# A minibinder for the molybdopterin synthase sulfur carrier subunit

Target, the bacterial sulfur carrier subunit: MPSHRVLLFATLRDLAGQESVNVHLPAEATVGQLRRALAEQYPALTPYLDTAIIAVNHAFTTDDTPIHPEDEIAAFPPVSGG

Starting binder, a minibinder of 94 residues: MEELIKELREMVDKLDTPERIEALKELIRLMRELRKELAKKYPYEEVKPFLIEIGDFIEIFAYLLKYPDSEAGIKRIKRVMRNFLSKLEAFINQ

Folding the sequences together gives this model.
Amino acid sequence: MPSHRVLLFATLRDLAGQESVNVHLPAEATVGQLRRALAEQYPALTPYLDTAIIAVNHAFTTDDTPIHPEDEIAAFPPVSGG
Amino acid sequence: MEELIKELREMVDKLDTPERIEALKELIRLMRELRKELAKKYPYEEVKPFLIEIGDFIEIFAYLLKYPDSEAGIKRIKRVMRNFLSKLEAFINQ
């Protein structure tokens, strides 16, 4: 199963203790599937991933956006809480 | 502090206009100033969540400046920033 590299920014980086993580997904997956796989493979991030802001190839996205193993994926914390 | 929040709201309103790049630069400057003022005026424990969120926003705005042609997600960024500012105003005015 292909590996998708996800760059982690701000609080997500701090929670994971890493600047990036690798997520295993089918080669033709969506941002929504990526969120779920991140939560499963990196549980420390789970509280933030439903609402995390995801960029693919430098453009912010919706959950329906397709992703591929060669895409640059960046995740930002939701910044909504309080 | 209310003047900073007013200026921040004005810059947020410009994120979906031709002034987006300058607004992002101003947002970063104003957010850094806001962080300093909050840390100076309030005990750390009272404002820690706000200080963390300000840092998060600064990284988001810097990313958007690095890739200025991307307009996807601007609506979401405006919404979460407005929610943040409203929560901060409520805190300051209690």

The site combines a largely hydrophobic surface (target Phe9, Ile53, Ala55, Phe60, Ala74, Phe76 and Val79) with polar groups at target Thr11, Arg13, His58 and Ser80. The binder meets it with helix 3, helix 4 and the loop between them. All structures and binding outcomes here are predictions from modeled complexes, not measurements.

Each mutant is built on, and compared with, the template, meaning the best design so far. Substitutions always refer to the binder, and because they come in groups, their individual effects remain inferences.

## Helix 3

With isoleucine 52 to phenylalanine and glutamate 59 to aspartate, the binder's predicted hold on the target loosens. In the template, binder Ile52 only grazes target Thr11, whereas binder Glu59 forms a salt bridge with target Arg13 and both packs against target Ala10 and hydrogen-bonds to its backbone. The mutant has no reliable pose. Aspartate keeps the charge but may be too short to reach both partners.

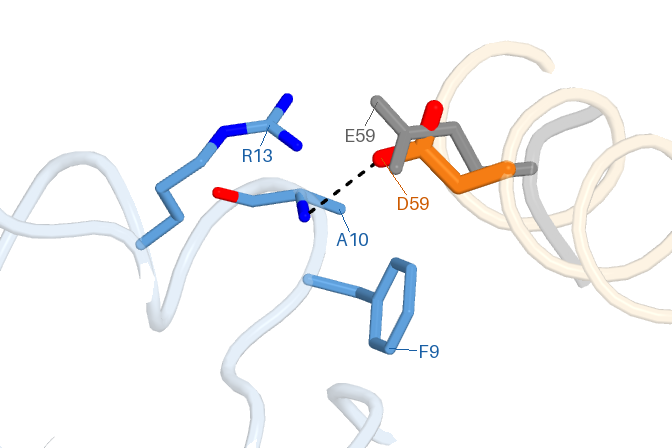
Glutamate 59 to aspartate near target Phe9, Ala10 and Arg13, with the old side chain gray, the new one orange and target residues blue. The close-ups each come from a single predicted structure, whose polar contacts are dashed; the text goes by what most predictions agree on, which may be fewer bonds.

In silico, affinity declines with aspartate 56 to glutamate and leucine 64 to tyrosine. Binder Asp56 ordinarily hydrogen-bonds to the side chain and backbone of target Thr11, and binder Leu64 rests on target Phe60. No dependable complex emerges, perhaps because both replacements are too long for these close contacts.

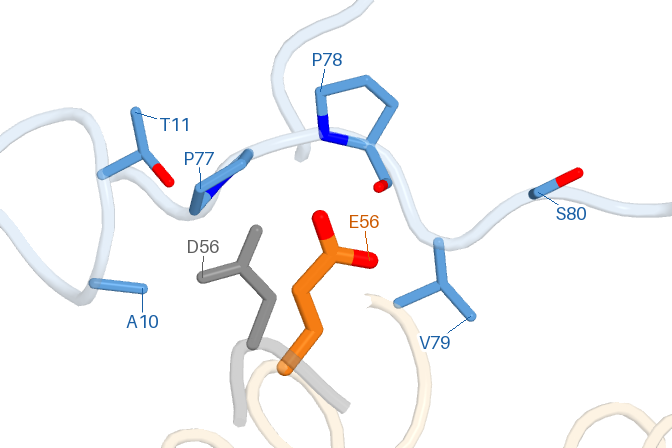
Aspartate 56 to glutamate beside target Ala10, Thr11 and Pro77.

Swapped into the template, glutamate 53 to threonine and tyrosine 63 to histidine impair predicted binding. Binder Glu53 is marginal at this stage, but binder Tyr63 sits in a pocket of target Phe9, Ala55, His58, Ala74 and Phe76. The mutant cannot be placed with confidence, and a smaller, more polar ring plausibly fills that pocket poorly.

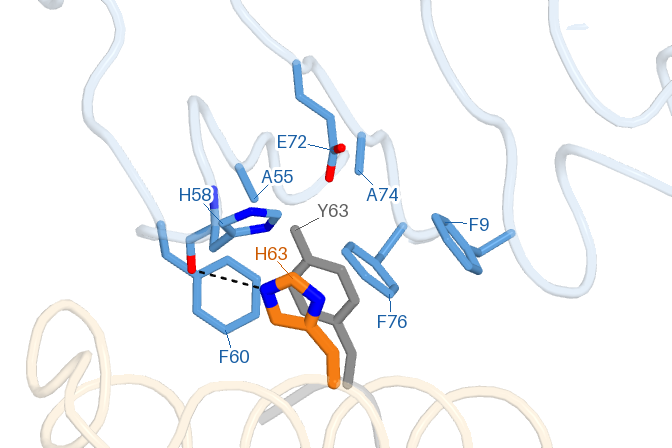
Tyrosine 63 to histidine among target Phe9, His58 and Phe76.

If phenylalanine 57 to tyrosine and glutamate 59 to threonine are applied, computed binding goes down. The pose becomes uncertain. Threonine cannot form the salt bridge to target Arg13, and tyrosine adds a hydroxyl where binder Phe57 meets nonpolar target Val79.

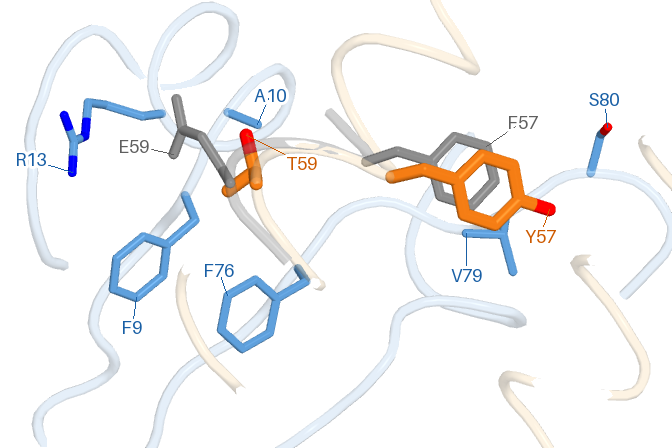
Glutamate 59 to threonine and phenylalanine 57 to tyrosine, with target Arg13 and Val79.

Against the template, tyrosine 63 to isoleucine and isoleucine 77 to valine are predicted to make a poorer binder. No convincing pose results. Isoleucine lacks the flat ring that occupies the pocket, while valine shortens a side chain that leans on target Phe60.

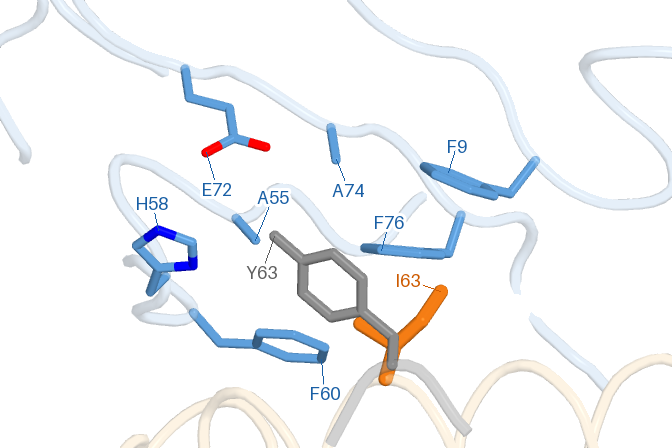
Tyrosine 63 to isoleucine near target Phe9, Ala55 and Phe76.

## Helix 4 and the hydrophobic patch

Little effect on affinity is expected from isoleucine 60 to phenylalanine with valine 80 to phenylalanine. Binder residue 60 extends its contact from target Phe76 to target Ile53, Phe60 and Val79, and binder residue 80 adds target Ile53 to Val79. However, binder Tyr63 loses target Ala55 and His58, and binder Ser70 loses its hydrogen bond to that histidine's backbone. Gains and losses may cancel, and the template stays.

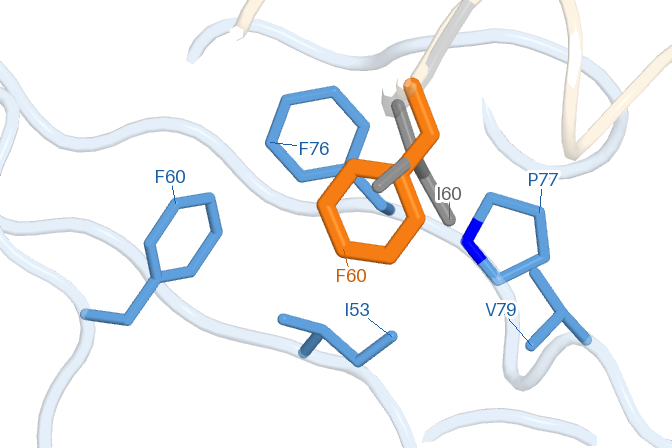
Isoleucine 60 to phenylalanine among target Ile53, Phe60, Phe76 and Val79.

With alanine 72 to phenylalanine and arginine 76 to tyrosine, the modeled hold tightens. Binder residue 72 moves its contact from target Ala59 to Phe60. Binder residue 76 trades a hydrogen bond to the backbone of target Thr51 for packing on target Ile53 and Val79. Covering this nonpolar surface with rings apparently outweighs the loss of binder Ser70's bond to target His58 and binder Ile77's contact with target Phe60. This mutant becomes the template.

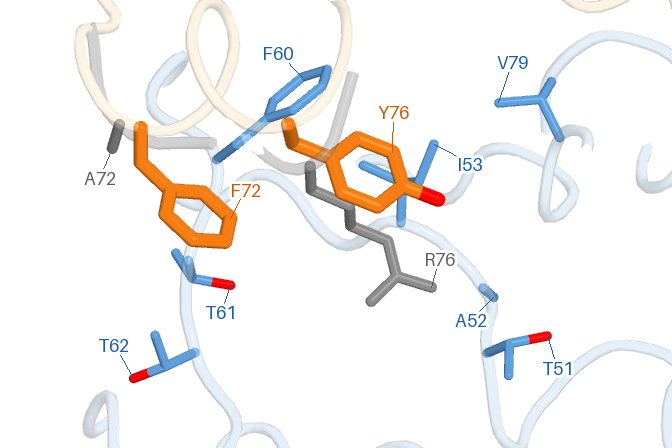
Arginine 76 to tyrosine and alanine 72 to phenylalanine, with target Ile53, Phe60 and Val79.

## The face of helix 3 and its neighbors

Computed affinity falls below the new template's with phenylalanine 57 to isoleucine and glutamate 59 to valine. The model settles on no firm pose. Isoleucine could still offer target Val79 a nonpolar partner, but valine has nothing for target Arg13 or the Ala10 backbone, making it the likelier cause.

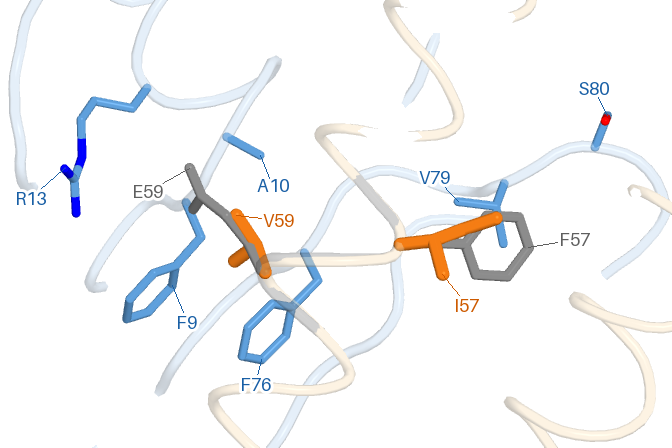
Glutamate 59 to valine and phenylalanine 57 to isoleucine, with target Ala10, Arg13 and Val79.

Introduced together, tyrosine 63 to lysine and asparagine 83 to aspartate severely impair predicted binding. In this template, binder Tyr63 also touches target Phe60, and binder Asn83 hydrogen-bonds to the backbone of target Gly81. The mutant's placement is unreliable; burying lysine's charge among aromatic rings would probably be costly.

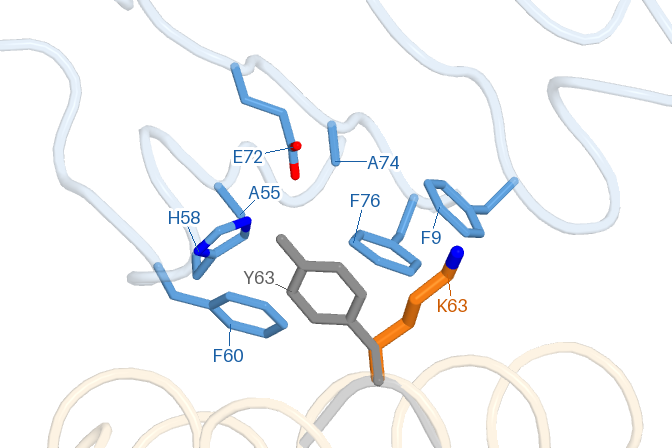
Tyrosine 63 to lysine, laid onto the template's pose, near target Phe9, Phe60 and Phe76.

If glutamate 59 to lysine and phenylalanine 61 to leucine are applied, modeled binding drops sharply. No credible complex forms. Binder Phe61 has no steady target contact, so suspicion falls on the lysine, which would face the like charge of target Arg13.

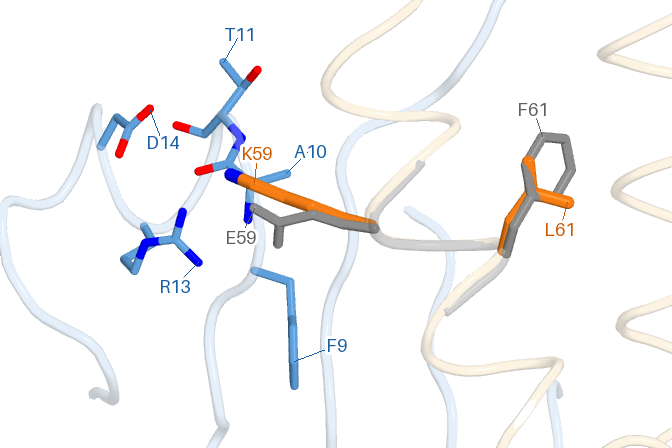
Glutamate 59 to lysine and phenylalanine 61 to leucine, laid onto the template's pose, with target Ala10, Arg13 and Asp14.

Tyrosine 63 to phenylalanine and tyrosine 67 to phenylalanine are predicted to leave a weaker binder. Only the hydroxyls are removed, yet the pose becomes doubtful. Binder Tyr67 hydrogen-bonds to target His58, which suggests a reason at that position; the template's contacts show no such role for the hydroxyl of binder Tyr63.

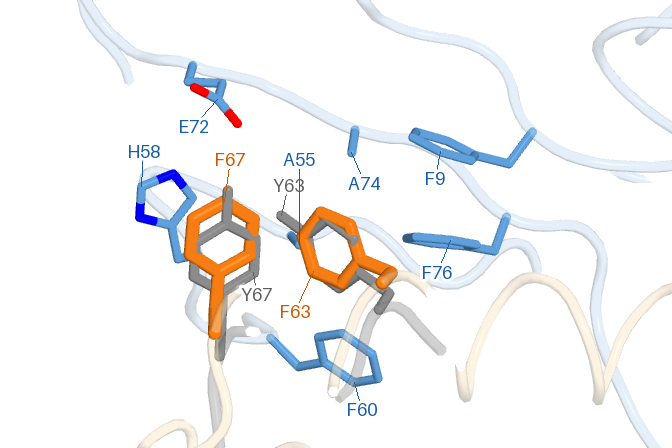
Tyrosines 63 and 67 to phenylalanine, with target Phe9, His58 and Phe76.

The expected effect of glutamate 53 to aspartate with isoleucine 60 to tyrosine is detrimental. Binder Tyr60 adds target Ile53 and Phe60 to the existing contacts with Phe76 and Val79, and hydrogen-bonds to the backbone of target Pro77. Binder Asp53 gives up target Val79 and bonds to the side chain of target Ser80 instead of its backbone, while binder Lys87 loses its bond to that serine. The weakened edge may be responsible, but the contacts do not settle it.

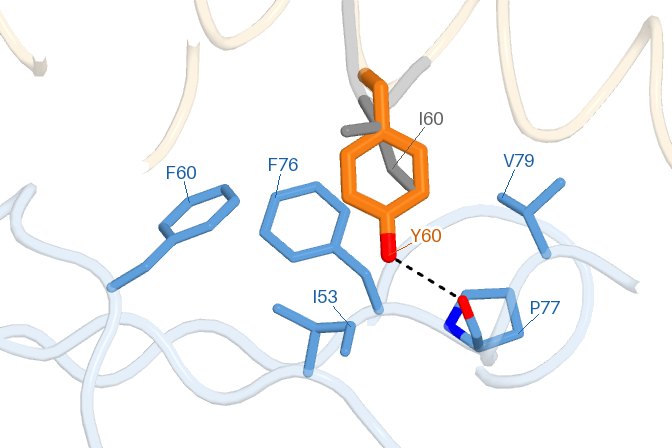
Isoleucine 60 to tyrosine beside target Ile53, Phe60, Phe76 and Pro77.

With glutamate 59 to leucine and tyrosine 67 to lysine, the predicted hold loosens greatly. The mutant lacks a trustworthy pose. Leucine approximates glutamate's size without the charge that suits target Arg13, and lysine removes the ring lying against target His58.

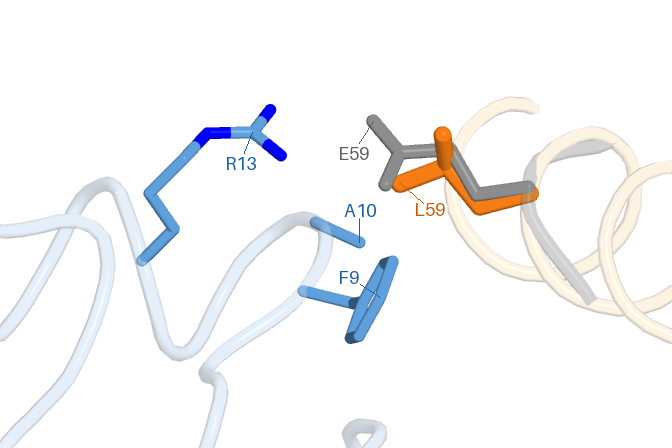
Glutamate 59 to leucine, laid onto the template's pose, near target Ala10 and Arg13.

## The connecting loop and adjoining helices

In silico, affinity improves greatly with serine 70 to aspartate and valine 80 to glycine. Binder Asp70 keeps the hydrogen bond that serine makes to the backbone of target Phe60 in this template, and adds packing on target Ala59. Binder Gly80 merely brushes target Val79, where valine packs, and contacts lapse between binder Tyr63 and target His58 and between binder Asn83 and target Gly81. These changes hardly explain so large a gain, though removing the valine may let helix 4 settle more comfortably. Both substitutions enter the template.

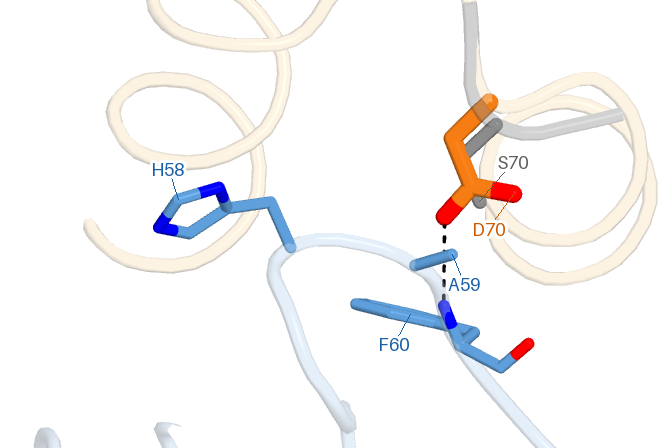
Serine 70 to aspartate beside target His58, Ala59 and Phe60.

Swapped into this template, aspartate 56 to threonine, tyrosine 67 to arginine and aspartate 70 to asparagine strongly impair computed binding. Binder Thr56 still packs on target Ala10 and Pro77, and reaches Val79, but loses the hydrogen bonds to target Thr11. Binder Arg67 touches target His58 without bonding to it, and binder Asn70 switches from the backbone of target Phe60 to that of His58. New contacts, including a hydrogen bond from binder Tyr63 to target Glu72, apparently cannot compensate.

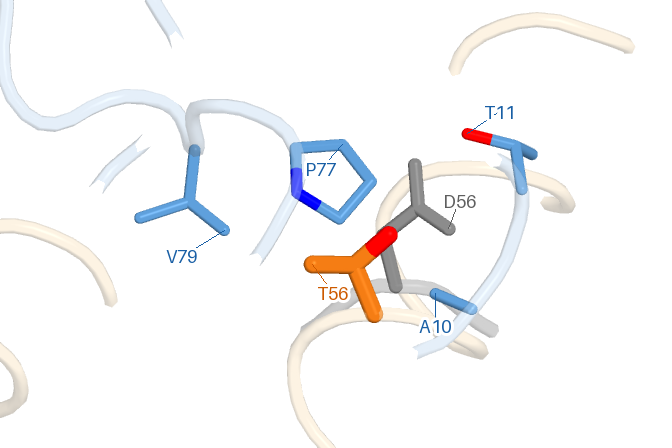
Aspartate 56 to threonine near target Ala10, Thr11 and Pro77.

If tyrosine 63 to leucine and leucine 64 to asparagine are applied, predicted binding falls steeply. No pose is well supported. The pocket loses its ring and target Phe60 loses a nonpolar neighbor, which together probably undermine the hydrophobic center.

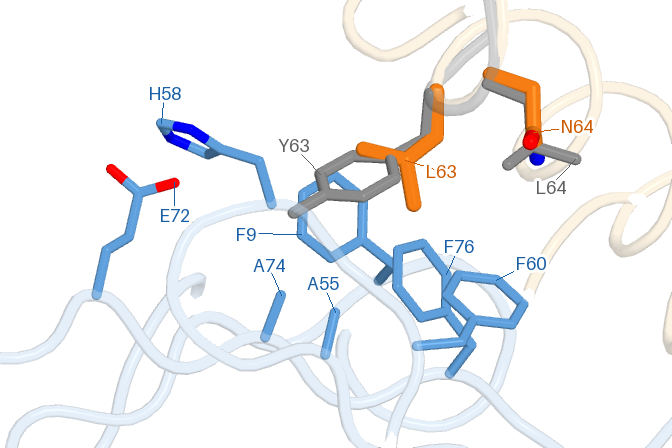
Tyrosine 63 to leucine and leucine 64 to asparagine, laid onto the template's pose, with target Phe9, Phe60 and Phe76.

## The center and flanks of the interface

Against the template, isoleucine 60 to valine, phenylalanine 61 to leucine and alanine 62 to glutamate are predicted to make a better binder. Binder Val60 keeps target Phe60 and Phe76 but releases Val79, and binder Tyr63 regains target His58. Binder residues 61 and 62 make no steady target contact before or after. The smaller valine may ease the fit, although indirect effects of the other two are possible. All three are carried forward.

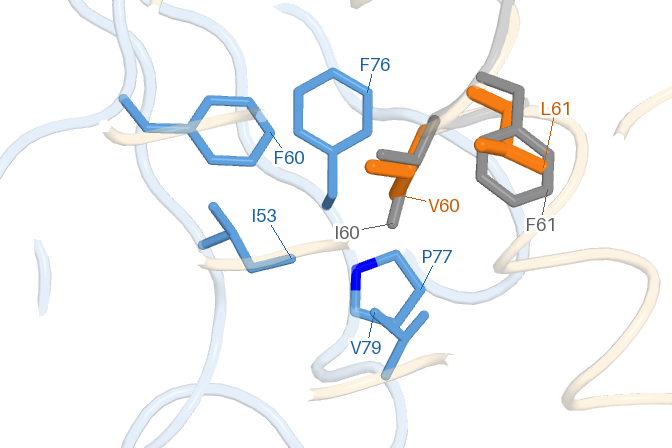
Isoleucine 60 to valine and phenylalanine 61 to leucine, with target Phe60, Phe76 and Val79.

The expected effect of glutamate 59 to aspartate with phenylalanine 84 to glycine is strongly detrimental. The pose is again unresolved. Aspartate may fall short of target Arg13 and Ala10, and although binder Phe84 only skims target Ser80, glycine there could destabilize helix 4.

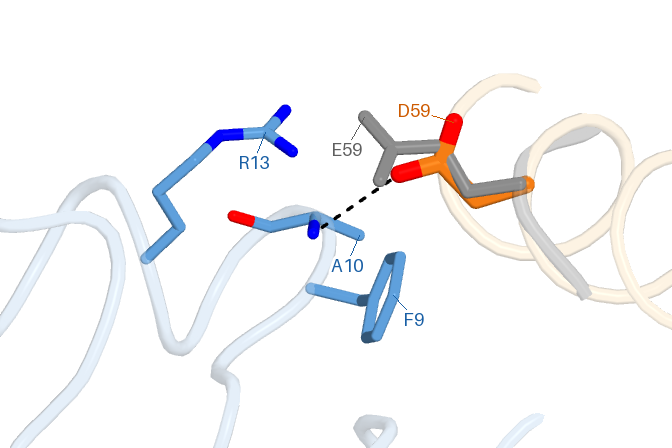
Glutamate 59 to aspartate near target Phe9, Ala10 and Arg13.

With glutamate 53 to proline and tyrosine 76 to phenylalanine, the modeled hold loosens markedly. Binder Pro53 loses glutamate's hydrogen bonds to target Ser80 and may distort helix 3. Binder Phe76 retains packing on target Ile53, Phe60 and Val79 and adds Ser80, but lacks tyrosine's hydrogen bond to the Val79 backbone. Binder Phe72 also loses target Thr61. Packing alone seems not to replace the polar links.

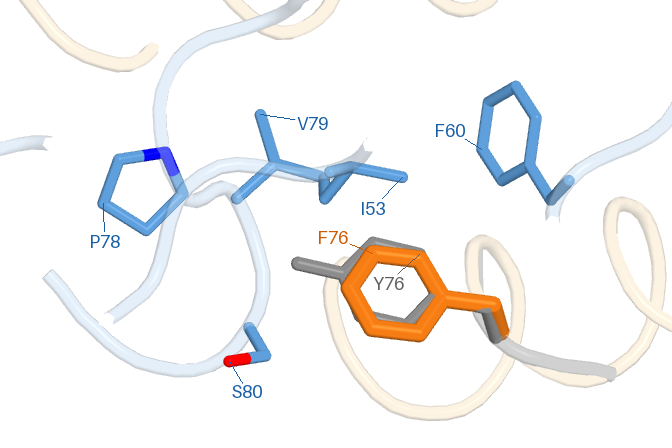
Tyrosine 76 to phenylalanine among target Ile53, Phe60, Val79 and Ser80.

## What the target asks of a binder

The best design carries Val60, Leu61, Glu62, Asp70, Phe72, Tyr76 and Gly80. Its modeled interface is confident, and it is predicted to bind far better than the starting binder.

Final sequence: MEELIKELREMVDKLDTPERIEALKELIRLMRELRKELAKKYPYEEVKPFLIEIGDFIEVLEYLLKYPDDEFGIKYIKRGMRNFLSKLEAFINQ

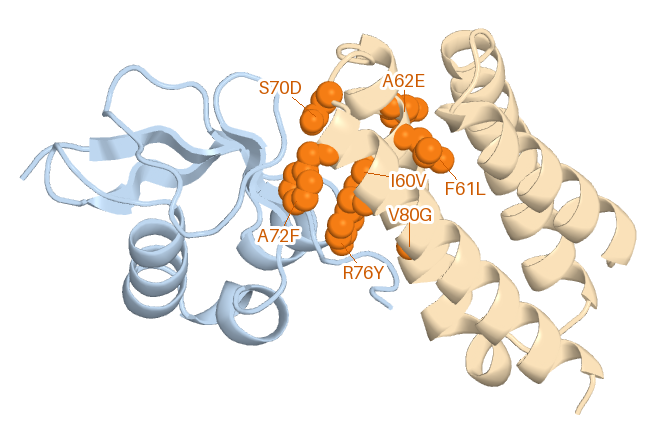
The whole final complex, with the target pale blue, the binder pale orange and side chains that differ from the start as orange spheres.

On binder helix 3, the predictions favor Asp56 bonded to target Thr11, Glu59 reaching target Ala10 and Arg13, and Tyr63 in the pocket beside target Phe9 and Phe76. Every mutant altering one of these fares worse, even with a conservative replacement, though always alongside other substitutions. Binder Phe57 and Leu64 supply nonpolar support, and binder Glu53 ties down target Ser80.

In the binder's loop, the models favor Tyr67 against target His58 and Asp70 at the backbone of target Phe60. On helix 4, they favor Phe72 and Tyr76 over the patch of target Ile53, Phe60 and Val79, with small residues nearby at binder positions 60 and 80.

The predictions argue against shortening, neutralizing or reversing the charge of binder Glu59, placing charge in the aromatic pocket, and stripping hydrogen-bonding groups from the rim. They also give no reward for bulk at binder position 60, where larger rings touch more of the target without improving computed binding.